Editing a nanobody against a Campylobacter monooxygenase

The starting design was a 117-residue nanobody directed at antibiotic biosynthesis monooxygenase from Campylobacter. Every structure and binding effect here came from a prediction model's assessment of the interface, and none was measured.

Target: MIVVMNKFNIKNEFVDEFIERWKNRNSYLSSVDGFVEFHLLKASPETNYCVVSSFVKWQNFKSFENWTKSNEFKKAHANAGETAHMHFKNANLEIYEVVI

Starting nanobody, numbered sequentially: QVQLQESGGGLVQPGGSLRLSCAASGSIASIGTMGWYRQAPGKQRELVAAIDYYGYAEYADSVKGRFTISRDNAKNTVYLQMNSLKPEDTAVYYCTAKDSWRRPTYWGQGTQVTVSS

The two are predicted to dock like this:
């Protein structure tokens, strides 16, 4: 079982708009093989940005990899560039093995 | 492995424009950052522009305002629109891609851009 965190560094003035965009988005995740659970997480703000992170638990790495190659992933991310102005710096993706 | 296929290089007069394209193919889960480096004769390879999967772009100071990087995530393709080209932009331009969680960086074969009066 793995957790994938995709950490976005969002300019403080756009944090609420960025989160609202996620609430209205069709993720397609609930029907994907090996999907376990999803959360959108918000950290305490930094001076110029706030970390907003997706948290997705997958049964295994292969399930996550298959998702990233799927048409559902491409559809869910077709408009990813529309938020480019909201980002303070590059997104960072982290992968964890669940050990306990 | 990721394969990178570049196109759009060539010869252009000063003040002209070119558009470079680079398509990533092969067995890859996700590409985090795509970008362009260039190397002029006798110089070190330098970053020109980079763009992450979500559209955040960085540029070298020497090209800022003249070059625009963009990407089409559905095609795993990155573009570099080069406007107001100068002789000092003459170089081999290399496409790059990184997986979001894996090393190493993947490199294209390079495409020659020549700006000559």
């Amino acid at each position: 079982m793995i957790v994938v965190m995709n950490k976005f560094n969002i300019k403080n003035e756009f944090v609420d708009e960025f989160i609202e965009r996620w609430k209205n988005r069709n993720s397609y995740l609930s029907s994907v093989d090996g999907f376990v659970e999803f959360h959108l997480l918000k950290a305490s703000p930094e001076t110029n940005y706030c970390v907003v992170s997706s948290f997705v638990k997958w049964q295994n790495f292969k399930s996550f990899e298959n998702w990233t190659k799927s048409n559902e992933f491409k559809k869910a991310h077709a408009n990813a560039g529309e938020t480019a102005h909201m980002h303070f710096k590059n997104a960072n993706l982290e992968i964890y093995e669940v050990v306990i | 492995q990721v394969q990178l296929q570049e196109s759009g290089g060539g010869l252009v007069q000063p003040g002209g424009s070119l558009r470079l394209s680079c398509a990533a193919s092969g067995s890859i889960a996700s590409i985090g950052t795509m970008g362009w480096y260039r190397q002029a004769p006798g110089k070190q390879r330098e970053l020109v522009a980079a763009i992450d999967y979500y559209g955040y772009a960085e540029y070298a100071d020497s090209v800022k305002g003249r070059f625009t990087i963009s990407r089409d995530n559905a095609k795993n393709t990155v573009y570099l629109q080069m406007n107001s080209l100068k002789p000092e932009d003459t170089a081999v331009y290399y496409c790059t891609a990184k997986d979001s969680w894996r090393r190493p960086t993947y490199w294209g074969q390079g495409t020659q851009v020549t700006v000559s009066s």

In CDR1, A29 and S30 sat against the target's helical T68. In CDR2, Y53 met target F73 and H77, Y54 reached strand residues N6 and F8, and D52 and Y56 hydrogen-bonded to the backbone of the target's H87–A91 loop. In CDR3, S100 touched target L93, W101 lay among target F61, F64, L93 and I95, and R102 formed a salt bridge with target E65.

1. With G55→T in place, predicted binding fell. The CDR2 glycine had only grazed target A84, and the variant could not be placed reliably. So light a contact did not explain the loss.

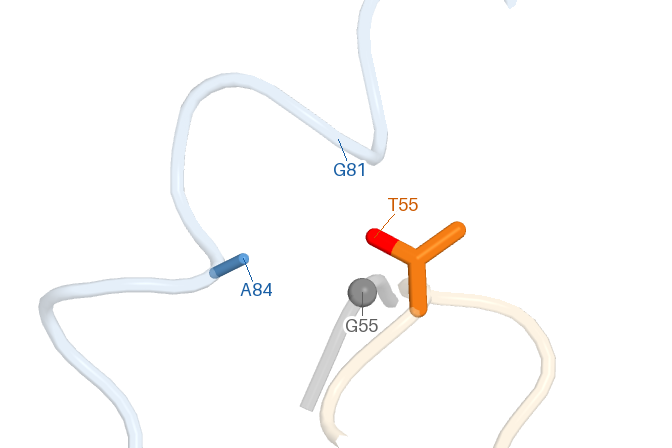
G55→T near target G81 and A84, with the old side chain gray, the new one orange and target residues blue. The close-ups each come from a single predicted structure, whose polar contacts are dashed; only those that persist from model to model count as bonds in the text.

2. Following Y56→H, the complex showed impaired binding in the model, with no dependable pose. Tyrosine had lain along target H87 through N90 and hydrogen-bonded to the F88 backbone. A smaller, more polar ring may have covered this loop less well.

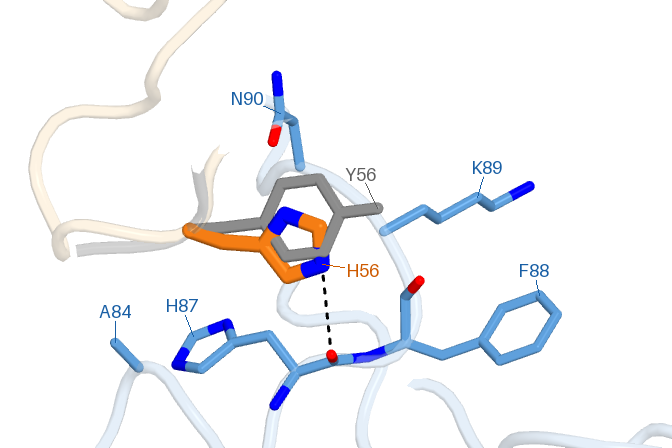
Y56→H beside target H87, F88, K89 and N90.

3. In comparison to the parent sequence, the binder carrying A29→W, Y53→S, Y54→Q and G55→F showed a predicted loss of affinity. Its placement was uncertain. The edits removed the rings facing target F73, H77 and F8 while adding bulk near T68 and A84, so no single cause could be identified.

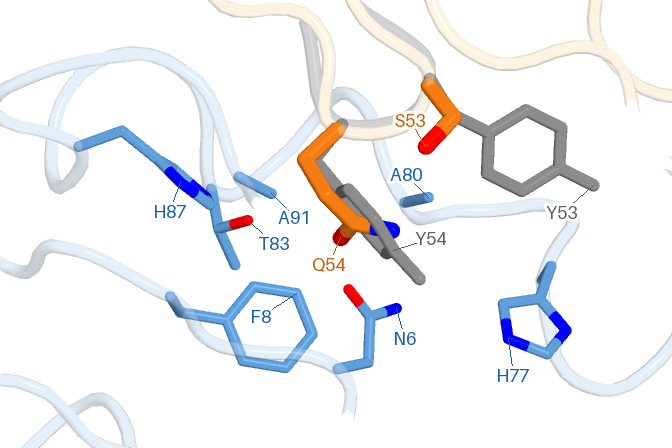
Y54→Q and Y53→S laid onto the earlier pose, near target N6, F8 and H77.

4. Bearing the Y54→F substitution, the binder was predicted to bind more strongly. Phenylalanine gave up the hydrogen bond to target N6 and the contacts with A80 and H87, but stayed against N6, F8 and A91. This partly nonpolar spot may have suited a ring without a hydroxyl. The pose also shifted: S30 reached target F61 and Y56 gained a backbone hydrogen bond to N90, while W101 left F64 and L93. The design became the parent sequence.

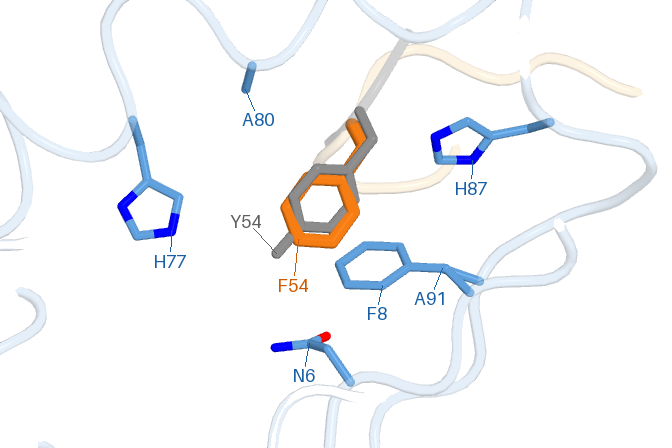
Y54→F among target N6, F8, A80, H87 and A91.

5. Our model estimated that A29→N greatly diminished binding, and it found no convincing pose. Alanine had nestled against target E65 and T68, where a larger, polar side chain may not have fitted.

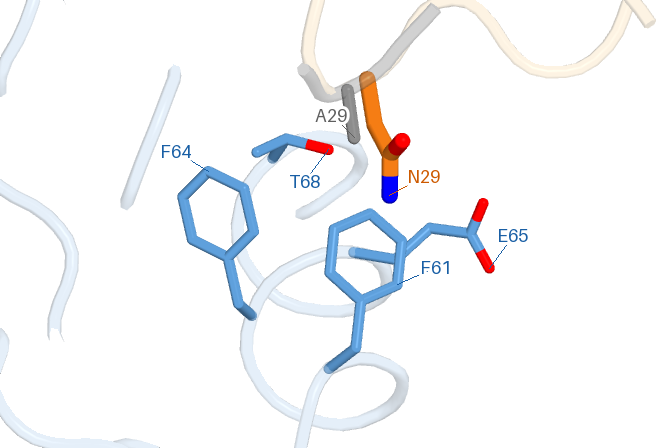
A29→N laid onto the earlier pose, near target E65 and T68.

6. With I31→L, F54→L, Y56→R and A57→P in place, computed binding fell and the nanobody sat differently. L54 moved to target F73 and L93, while R56 traded most of the loop for a hydrogen bond to N6 and contact with A91. P57 made a backbone hydrogen bond to target N90, and L31 had no lasting contact. The new contacts apparently did not make up for the old ones.

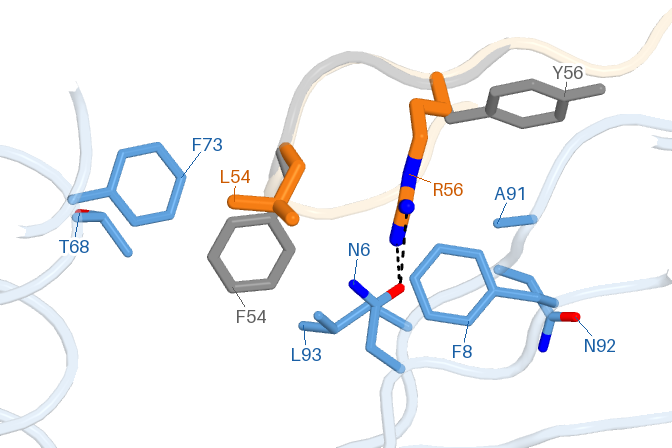
Y56→R and F54→L near target N6, F73, A91 and L93, with the old binder laid onto the new pose.

7. Following D52→S and Y56→F, the modelled complex showed severely impaired binding and no trustworthy arrangement. The edits removed the side-chain groups that had hydrogen-bonded to the target backbone at A91 and F88. Serine may have been too short to replace aspartate, but this design could not separate the two effects.

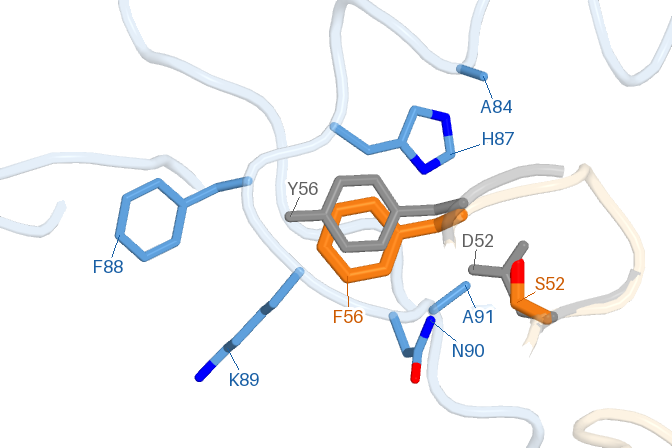
Y56→F and D52→S laid onto the earlier pose, along target H87 through A91.

8. In comparison to the parent sequence, the binder carrying T33→Y, F54→L, Y56→W and W101→I showed a large predicted loss of affinity and could not be positioned with confidence. Larger rings were introduced beside the target loop, and rings were removed from target F8 and from the patch of I2, F61, I95, Y96 and E97. Either crowding or lost coverage could have contributed.

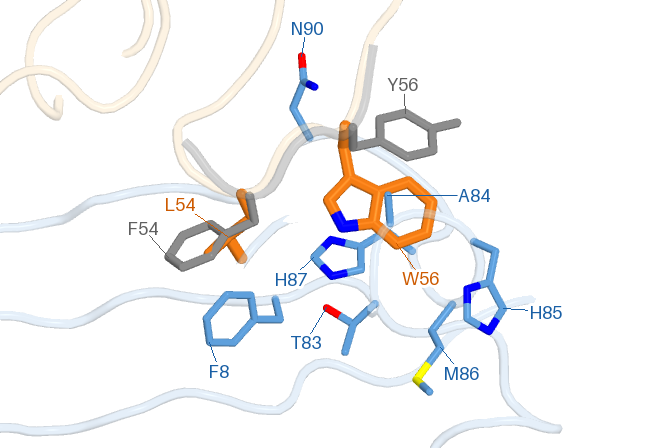
F54→L and Y56→W laid onto the earlier pose, near target F8, H87 and N90.

9. Bearing the S100→A substitution, the binder was expected to bind far less strongly, and its pose was unresolved. Serine had touched target L93 and hydrogen-bonded to its backbone. This parent sequence may have relied on that bond to steady CDR3.

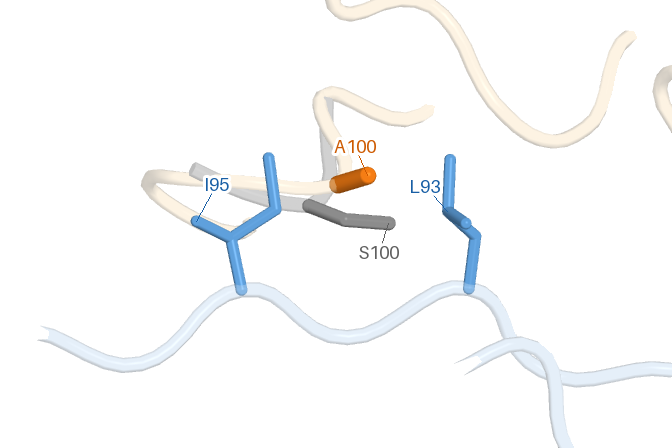
S100→A beside target L93 and I95.

10. Our model estimated that G55→M with W101→I sharply diminished binding, leaving no reliable pose. Isoleucine probably could not span tryptophan's broad patch around target F61 and I95, although methionine also added bulk near target A84.

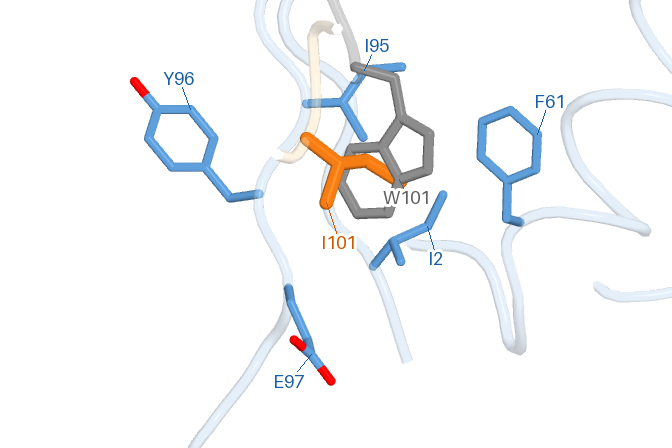
W101→I near target I2, F61, I95, Y96 and E97.

11. With Y53→F and G55→T in place, predicted binding rose. F53 kept the aromatic contacts with target F73 and H77, T55 met target G81, and W101 lost touch with target E97. Threonine alone had hurt in design 1, so its effect may have depended on the neighboring phenylalanines, or F53 may have outweighed it. Both edits entered the parent sequence.

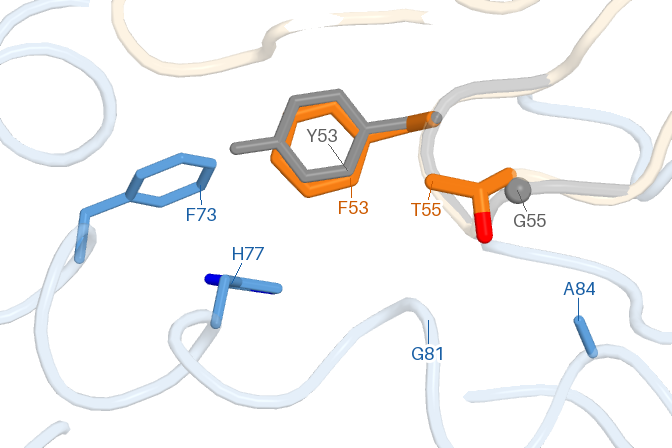
Y53→F and G55→T near target F73, H77, G81 and A84.

12. Following S100→A on this newer parent sequence, the complex showed essentially unchanged binding in the model. Alanine lost the hydrogen bond but rested against target L93, E94 and I95, and W101 regained target E97. In contrast to design 9, the bond seemed dispensable, perhaps because the revised CDR2 held the pose. The edit was not kept.

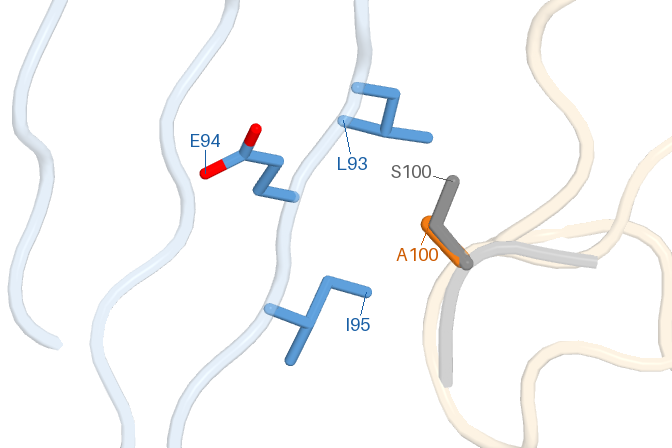
S100→A against target L93, E94 and I95.

13. In comparison to the parent sequence, the binder carrying T33→I, Y56→F, S100→A and P104→V showed a predicted gain in affinity. I33 settled against target N90, which threonine had only brushed. F56 lost the hydrogen bond to target F88 but kept the other loop contacts. A100 lay against the nonpolar target L93 and I95, and V104, like the proline before it, made no persistent contact. All four were carried forward, with none individually credited.

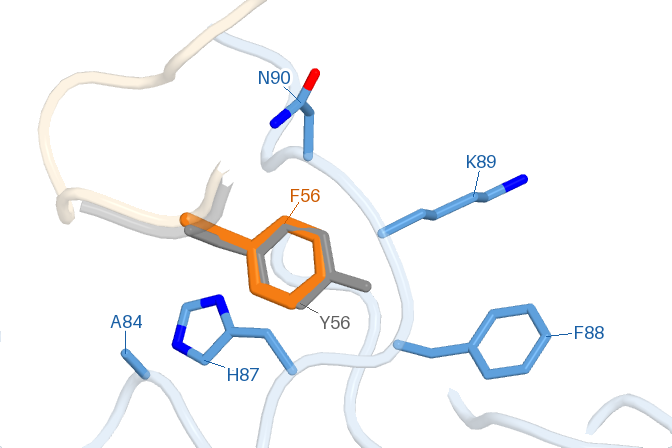
Y56→F along target H87, F88, K89 and N90.

14. Bearing the G32→A substitution, the binder was predicted to bind much less strongly. Alanine made fuller contact with target L93 than glycine had, but I33 came away from target N90. CDR1 may have needed glycine's small size or backbone freedom.

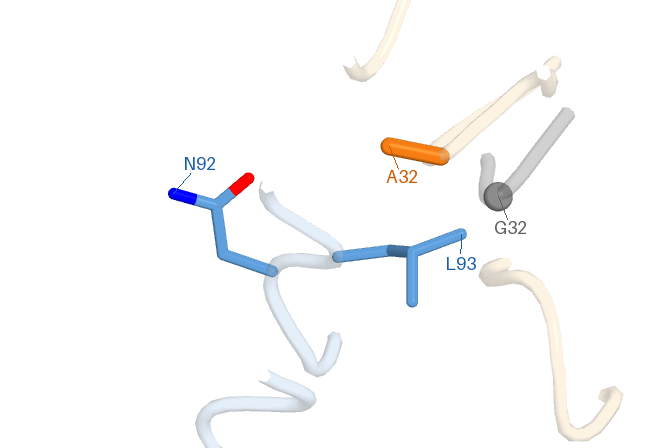
G32→A beside target N92 and L93.

15. Our model estimated that F56→Y did not appreciably change binding. The hydroxyl restored the hydrogen bond to the target's F88 backbone, and the other contacts persisted. The ring therefore seemed to matter more than the hydroxyl, hinting that D52→S had been the costlier edit in design 7. The parent sequence kept F56.

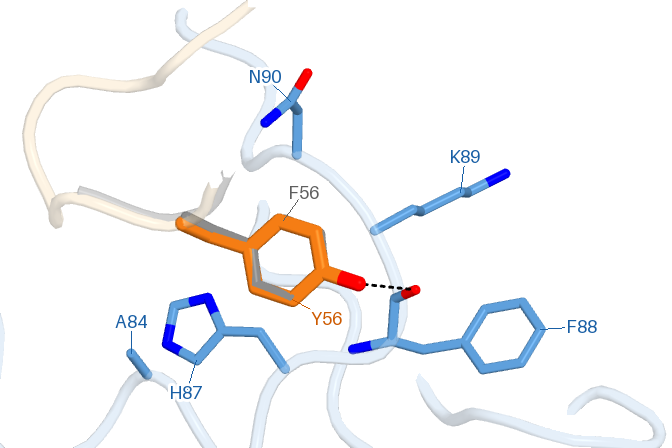
F56→Y along target H87, F88, K89 and N90.

16. With A29→G and F54→A in place, computed binding fell. G29 lost target E65 and only skimmed F64 and T68. A54 no longer reached target N6, F8 or A91, and merely grazed A80, G81, A84 and H87. Both sites were probably left underfilled.

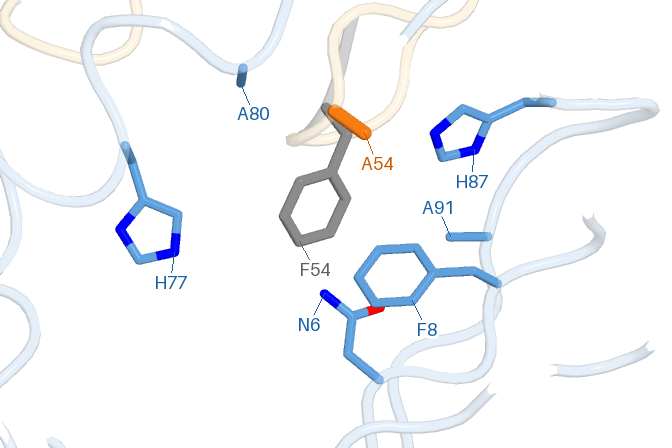
F54→A near target N6, F8, A80, H87 and A91.

17. Following I33→L, D52→M, A57→R and A100→Y, the modelled complex showed heavily impaired binding, with no credible pose. Methionine could not repeat aspartate's hydrogen bond to target A91, the residues at 33 and 57 changed shape beside target N90, and tyrosine brought bulk toward target L93 and I95. Any of these could have been responsible.

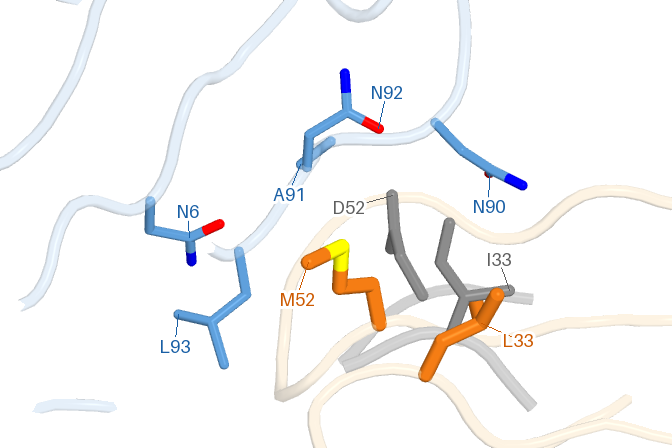
D52→M and I33→L near target N90, A91 and L93.

The best overall was design 13, with a confidently modelled interface and far better predicted binding than the start. It carried T33→I, Y53→F, Y54→F, G55→T, Y56→F, S100→A and P104→V.

Final nanobody: QVQLQESGGGLVQPGGSLRLSCAASGSIASIGIMGWYRQAPGKQRELVAAIDFFTFAEYADSVKGRFTISRDNAKNTVYLQMNSLKPEDTAVYYCTAKDAWRRVTYWGQGTQVTVSS

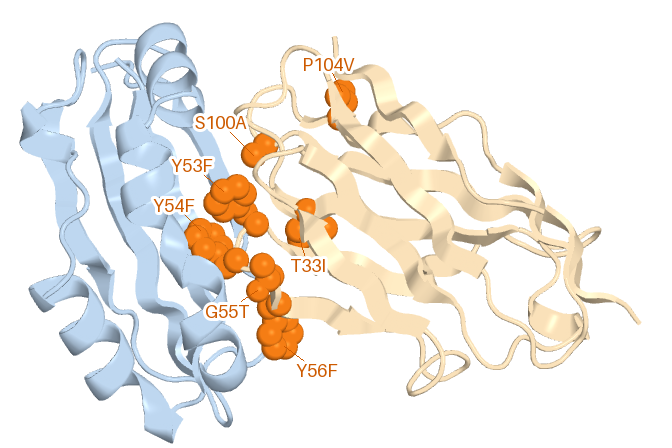
The final complex, with the target pale blue, the binder pale orange and side chains that differ from the start as orange spheres.

For this target, the predictions favored an interface carried by aromatic rings: F53 against target F73 and H77, F54 against N6, F8 and A91, phenylalanine or tyrosine at 56 along H87 through N90, and W101 over I2, F61, I95 and Y96. Polar anchoring came from D52 and E58, which hydrogen-bonded to the target backbone at A91 and N90. Small side chains suited the close approaches, with alanine at 29, glycine at 32, and serine or, once CDR2 had been revised, alanine at 100. I33 and T55 were favored only alongside other edits.

The predictions argued against asparagine at 29, alanine at 32 and histidine at 56. Designs that replaced D52 or W101, or removed the ring at 54, also fared worse, though each carried other edits too.